# Nanobody design against a dinitrogenase iron-molybdenum cofactor biosynthesis domain-containing protein

Target sequence, from Rhodospirillales: MKIAVATQDMTHVDAHLGWARHLLIFDVSAEGYRYVATRAFRHGLAQDGDHEKLTPRIRALRGCSMVFVVDVGPEGEAGLARARVVPMRAYAGQPIATALDALRDGLRRNPRGWLRREQQKDHFSKACDGRRKRSPSA

Starting nanobody (VHH) sequence: QWQLVESGGGLVQAGGSLRLSCTASGFTVKDHLMGWYRQTAGNEREWVAFIIPDGETSYADSVKGRFTISRDNAKNTVYLQMNSLKPEDTAVYYCAALRDDTARYSWGQGTPVTVSS

Computed backbone of the complex, before any changes:
């Protein structure tokens, strides 16, 4: 599966999708993973002009099944859903290789169940009726 | 075996310039994500800059406009041009290459840079 990692420091899963400086793209399977590409965005830390910043990042995720992020706002979540990309918050702050190892190992054990279980762990606290109560300018 | 050898570090006064070099063997630099990191005592390595196979570059905010990453594919070498150096740029600088199959970096031995006031 093709997946992305949102990162500012190029080492950790440390970026909110809306202002990520980089998206690292990997191909991951039960056998291992392979670096594919990097996408960079000039306006990483600015919080004004939300729509213009978000659209290029969602477009860069075309063909990805998943993106590892610290978080994503309501517009980003809707855009990812339309693109069929799953946001994964469970590895926020972790080394990129740790998140990829967890995905690879999950695909080895139970490829259909792993993704749903990781979403449930991450998404459980956000399952309260979908109101926009997440920090608007995080 | 992948090897990365940094050179060009040293002592320089604030406002000065240095050019770091990283010569690679065992792989072709133009085919990989190449980067520079730096480390001060007691801290984790901090990302500074990268260059990807397409030639696109990116910089940490702390160095943007002062540092330039580049490569010479014929020499299989990556450079970091450091201008307008500040005391807070004092660190050991490491060249890094992302290994495609492990998502881990291969590192050089590092080259010390000291910026005095």

The site spans target strands carrying H22, F26, Y33, Y35 and T38, loops carrying D9, M10, T11 and R21, and a helix carrying A97 and D101. The nanobody's framework and CDR2 meet the region around M10, R21 and H22, while CDR3 runs along Y33 and Y35 and reaches both the helix and M10.

All structures and binding outcomes here are computed, not measured. Residues are numbered sequentially along each chain, not by an antibody scheme. Each design is made from the running best, initially the starting nanobody, and compared with it.

## CDR3 beside target Y33 and Y35

The predicted outcome of D101T is no real change in binding. Binder position 101 only grazes target Y33 as either aspartate or threonine, so its charge seems to matter little. The starting nanobody remains the running best.

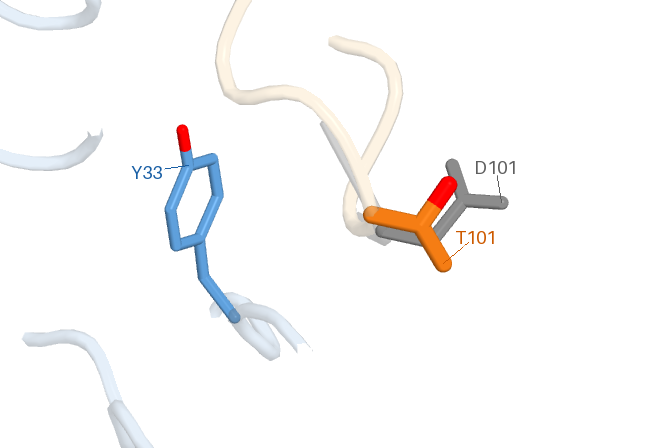
D101T beside target Y33, with the old side chain in gray, the new one in orange and the target in blue. Here and below, any dashes link polar atoms that lie close in one sampled model; the text counts only contacts that most of the models share.

For D100Y, the computed verdict is strongly stabilizing for binding. The aspartate lies against target Y35 and shares a backbone hydrogen bond with it, whereas the tyrosine keeps only the packing. An uncharged ring may suit this aromatic surface better than a carboxylate, which is costly to remove from water.

Nearby, binder Y37 gains a hydrogen bond to the target D9 backbone, and binder P53 and Y105 settle against target Y35 and M10, respectively. Binder L33 and L98 lose their packing with Y35, and binder W47 with M10. D100Y is carried forward.

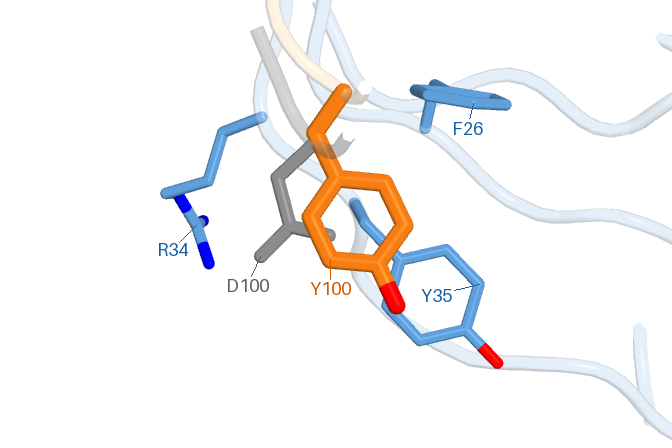
D100Y with target F26, R34 and Y35.

## CDR2 and CDR3 around target M10

For F50Q/P53L, predicted affinity falls sharply relative to the running best. Binder F50 normally rests against target M10, H22 and T38, and binder P53 against target Y35, but the new design cannot be placed reliably on the target. A polar amide may be a poor substitute for the phenyl ring, though the two changes cannot be separated.

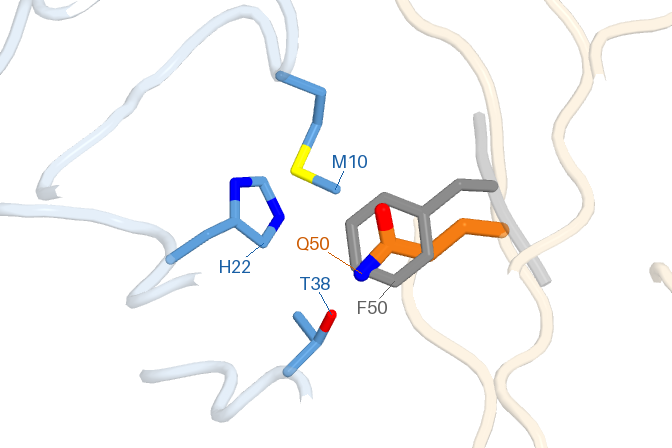
F50Q with target M10, H22 and T38.

Think of Y105W as a downgrade to predicted binding. Like the tyrosine, the tryptophan hydrogen-bonds to the target M10 backbone and lies against M10 and T11. The contacts do not explain the loss, and the tyrosine stays.

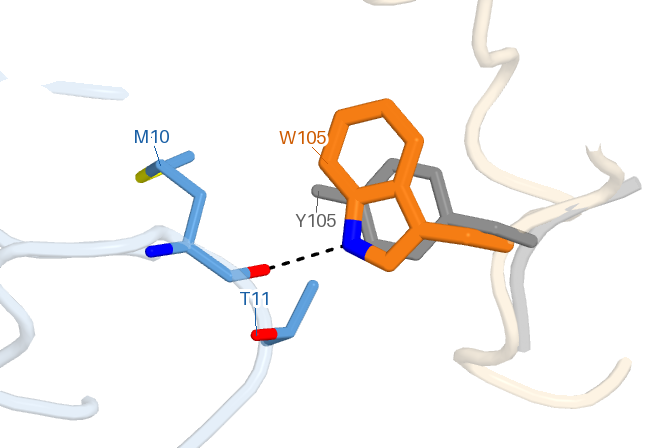
Y105W with target M10 and T11.

The modelled outcome of F50W/Y100W is a large loss of binding. Binder W50 keeps the contacts with target M10, H22 and T38, reaches A40 and hydrogen-bonds to H22, while binder W100 still meets target Y35. Binder L33 and W47 gain packing too, but binder S58 loses its hydrogen bond to H22. The larger rings may crowd the interface, although neither can be blamed alone.

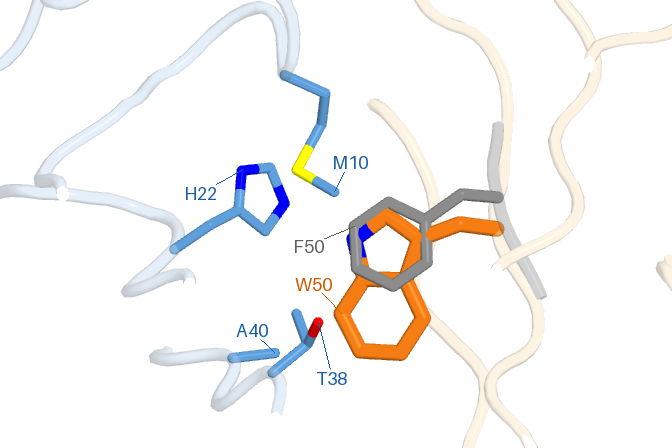
F50W with target M10, H22, T38 and A40.

For R104F/Y105H, the computed verdict is strongly destabilizing. In the running best, binder R104 lies against target A97 and forms a salt bridge with target D101, while binder Y105 holds the target M10 loop. No dependable bound structure emerges for the variant. Phenylalanine cannot make the salt bridge, and histidine is shorter than tyrosine, so either could contribute.

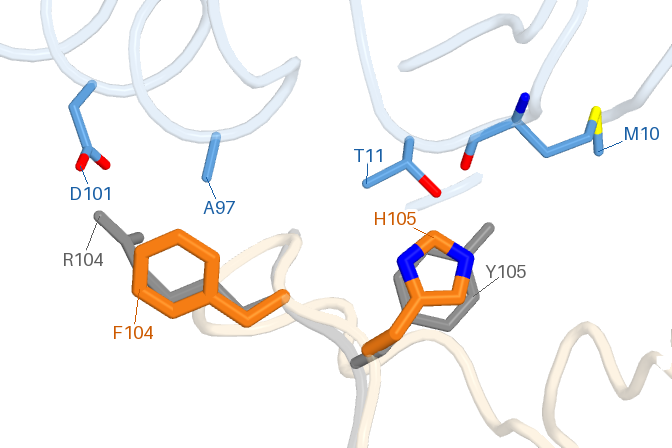
R104F and Y105H with target M10, T11, A97 and D101.

For Y59D/Y105L, expected affinity drops far below that of the running best. Binder position 59 keeps its hydrogen bond to target R21, which uses the binder's backbone. Binder L105 still touches target T11 but loses both the packing and the hydrogen bond to M10. That makes the leucine a plausible cause, though it is not tested alone.

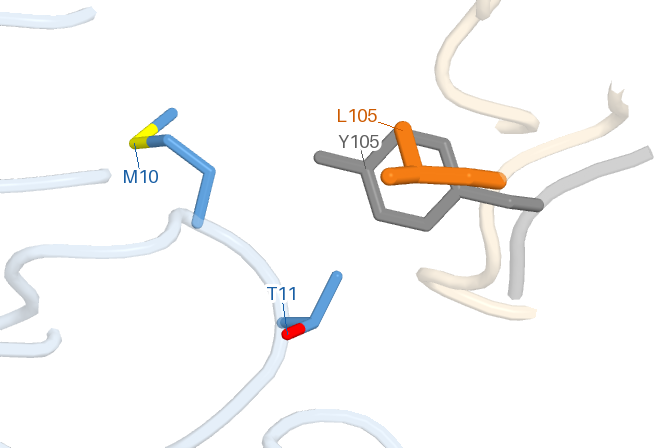
Y105L with target M10 and T11.

Think of D101L/Y105V as a major downgrade to modelled binding. Its placement is too uncertain for new contacts to be read. Since binder D101 only brushes target Y33, suspicion falls on the valine, which is short and has no side-chain donor for the target M10 backbone.

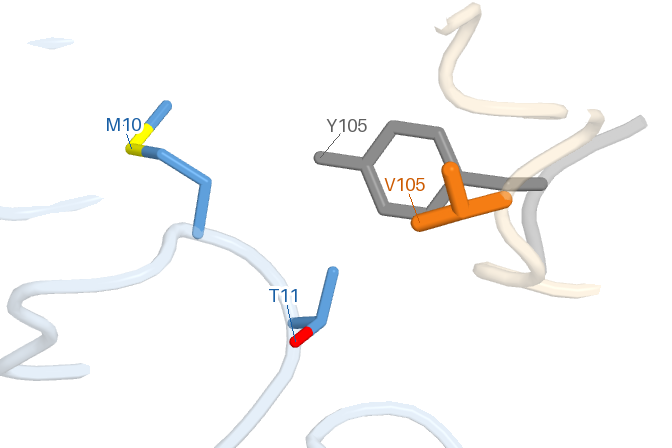
Y105V with target M10 and T11.

The predicted outcome of D101S/Y105K is a large loss of binding, again without a trustworthy bound structure. Lysine can donate a hydrogen bond, but its flexible, charged chain may be a poor replacement for a flat ring against target M10 and T11. The serine's share is unknown, and the running best still carries only D100Y.

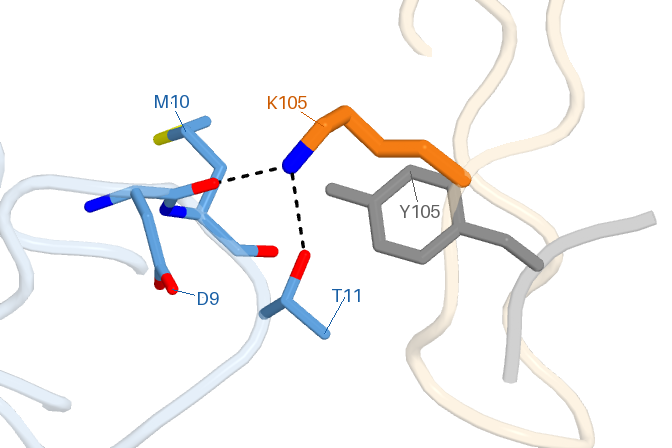
Y105K with target D9, M10 and T11.

## The hydrophobic patch around target F26

For L98F, the computed verdict is strongly destabilizing. The leucine only skims target L24 and F26, whereas the phenylalanine presses against F26. Binder L33 also gains contact with target M10, and binder Y37 a hydrogen bond to target T11. These gains do not account for the result; perhaps the rigid ring fits only with strain.

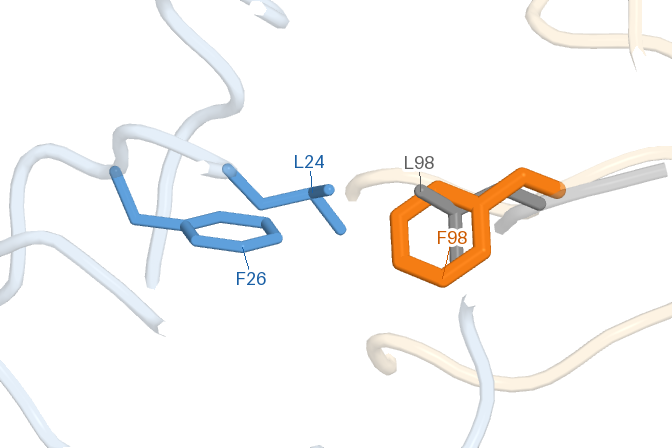
L98F with target L24 and F26.

For A103W, predicted affinity falls steeply. The alanine sits against target Y33 and A97, while the tryptophan reaches target L24, F26, Y35 and I96 and hydrogen-bonds to the M10 backbone. The nanobody shifts, however: its Y37 loses the bond to target D9, and its W47 and F50 draw away from target H22 and T38, respectively. Bulk at 103 appears to be accommodated at the expense of the surrounding interface.

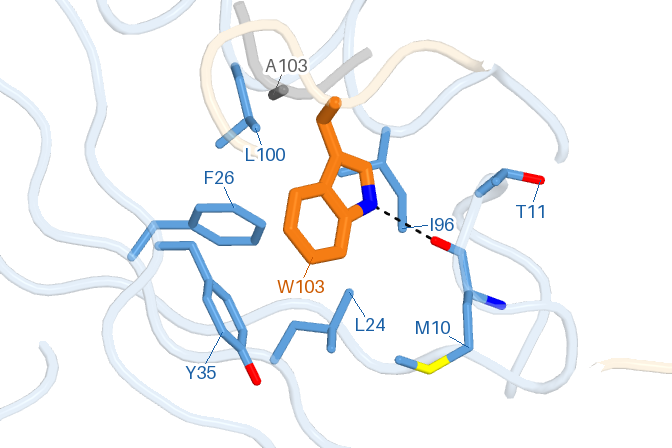
A103W with target M10, L24, F26, Y35 and I96 among the surrounding residues.

## The target strands and neighbouring helix

Think of I52F/Y100P as an upgrade to predicted binding. Binder F52 keeps the isoleucine's contact with target T38 and extends to A40. Binder P100 lies against target R34 as well as Y35, and regains the backbone hydrogen bond with Y35. Proline has no amide hydrogen, but its carbonyl can accept a bond, and its ring may hold CDR3 in a suitable shape.

Elsewhere, binder L33 gains packing with target M10 and Y35, and binder Y37 bonds to target T11. Binder F50 gives up target H22 and T38, and binder A103 gives up target Y33. Neither change can be credited alone, and both enter the running best.

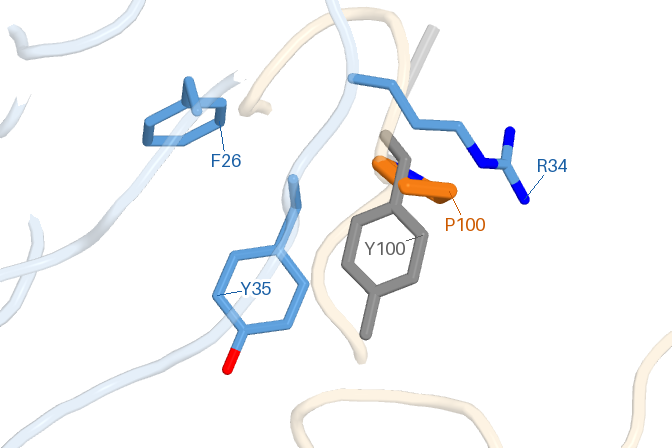
Y100P with target F26, R34 and Y35.

The modelled outcome of D101V is no real change in binding. Valine rests against target R34, where the aspartate only grazes Y33. As with threonine, this binder position looks tolerant, and the change is not kept.

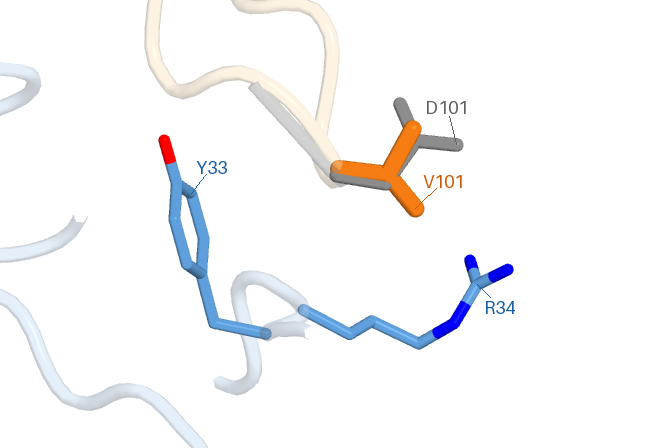
D101V with target Y33 and R34.

For P100D/R104T, the computed verdict is strongly destabilizing, and the binding arrangement is uncertain. The design removes the proline beside target R34 and Y35, along with the arginine that pairs with target D101. The starting nanobody does form a modelled interface with aspartate at 100, which suggests that losing the arginine adds to the damage.

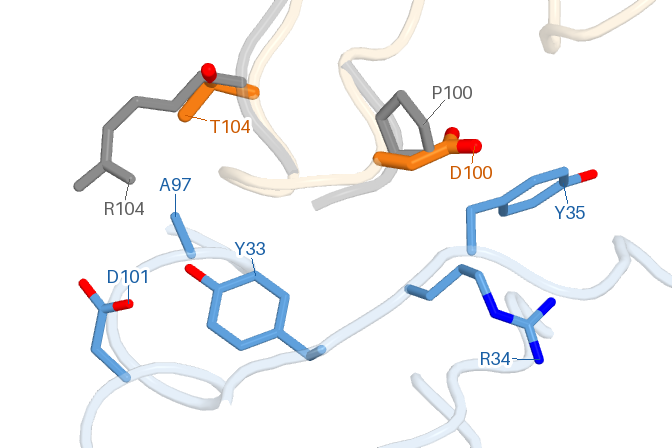
P100D and R104T with target Y33, R34, Y35, A97 and D101.

For S58N, expected affinity stays about level. Asparagine preserves the hydrogen bond to target H22 and adds contact with A40. At target T11, binder Y105 gains packing while binder Y37 loses its hydrogen bond. These differences may offset one another, and the running best keeps its serine.

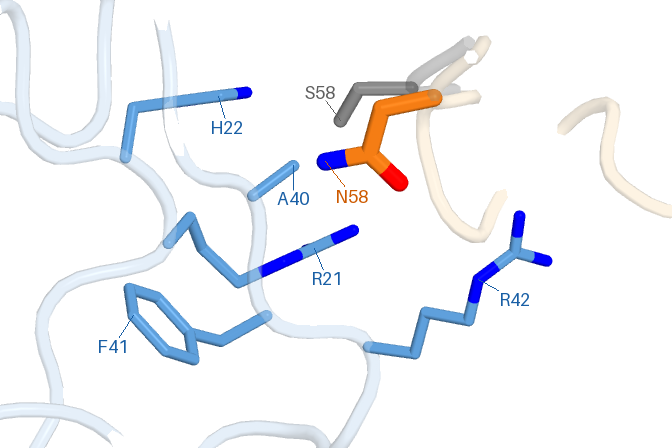
S58N with target R21, H22, A40, F41 and R42.

Think of T102D/R104Y as a major downgrade to predicted binding. No reliable complex is obtained, so the fate of the backbone hydrogen bond from binder T102 to target Y33 is unknown. The pair removes the salt bridge and makes CDR3 more negative near the acidic target D101, either of which could hurt.

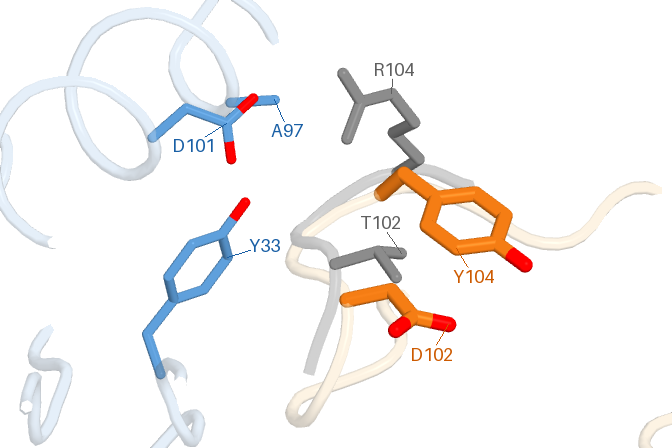
T102D and R104Y with target Y33, A97 and D101.

## The whole interface

The best design overall is I52F/D100P relative to the start. It is predicted to bind far better than the starting nanobody, and its interface is modelled with confidence.

Final sequence: QWQLVESGGGLVQAGGSLRLSCTASGFTVKDHLMGWYRQTAGNEREWVAFIFPDGETSYADSVKGRFTISRDNAKNTVYLQMNSLKPEDTAVYYCAALRPDTARYSWGQGTPVTVSS

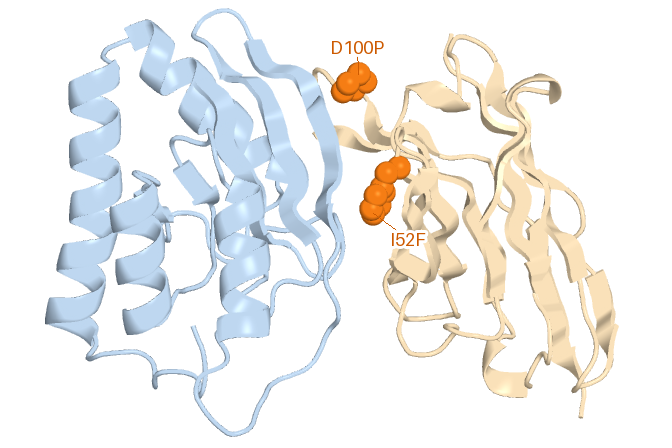
The final complex, with the target in pale blue, the binder in pale orange and side chains that differ from the start as orange spheres.

## What this target wants from a binder

The predictions favor an uncharged ring at binder position 100, against target Y35. Tyrosine helps by itself, and proline does better when paired with F52 across target T38 and A40. They also favor keeping binder Y105 for its bond to the target M10 backbone. Binder F50 against M10 and a positive R104 opposite target D101 look worth keeping too, though that evidence comes from paired changes.

Around these, binder L33, W47 and P53 supply packing, Y37, Y59 and T102 supply hydrogen bonds, and D61 forms a salt bridge with target R21. A small polar residue at binder 58 serves target H22, and binder 101 accepts aspartate, threonine or valine.

The predictions disfavor aromatic bulk at binder 98 and 103, tryptophans at 50 and 100 together, and every tested design that replaces F50, R104 or Y105. Added contact alone is a poor guide on this surface, where larger side chains often touch more of the target yet are predicted to bind less well.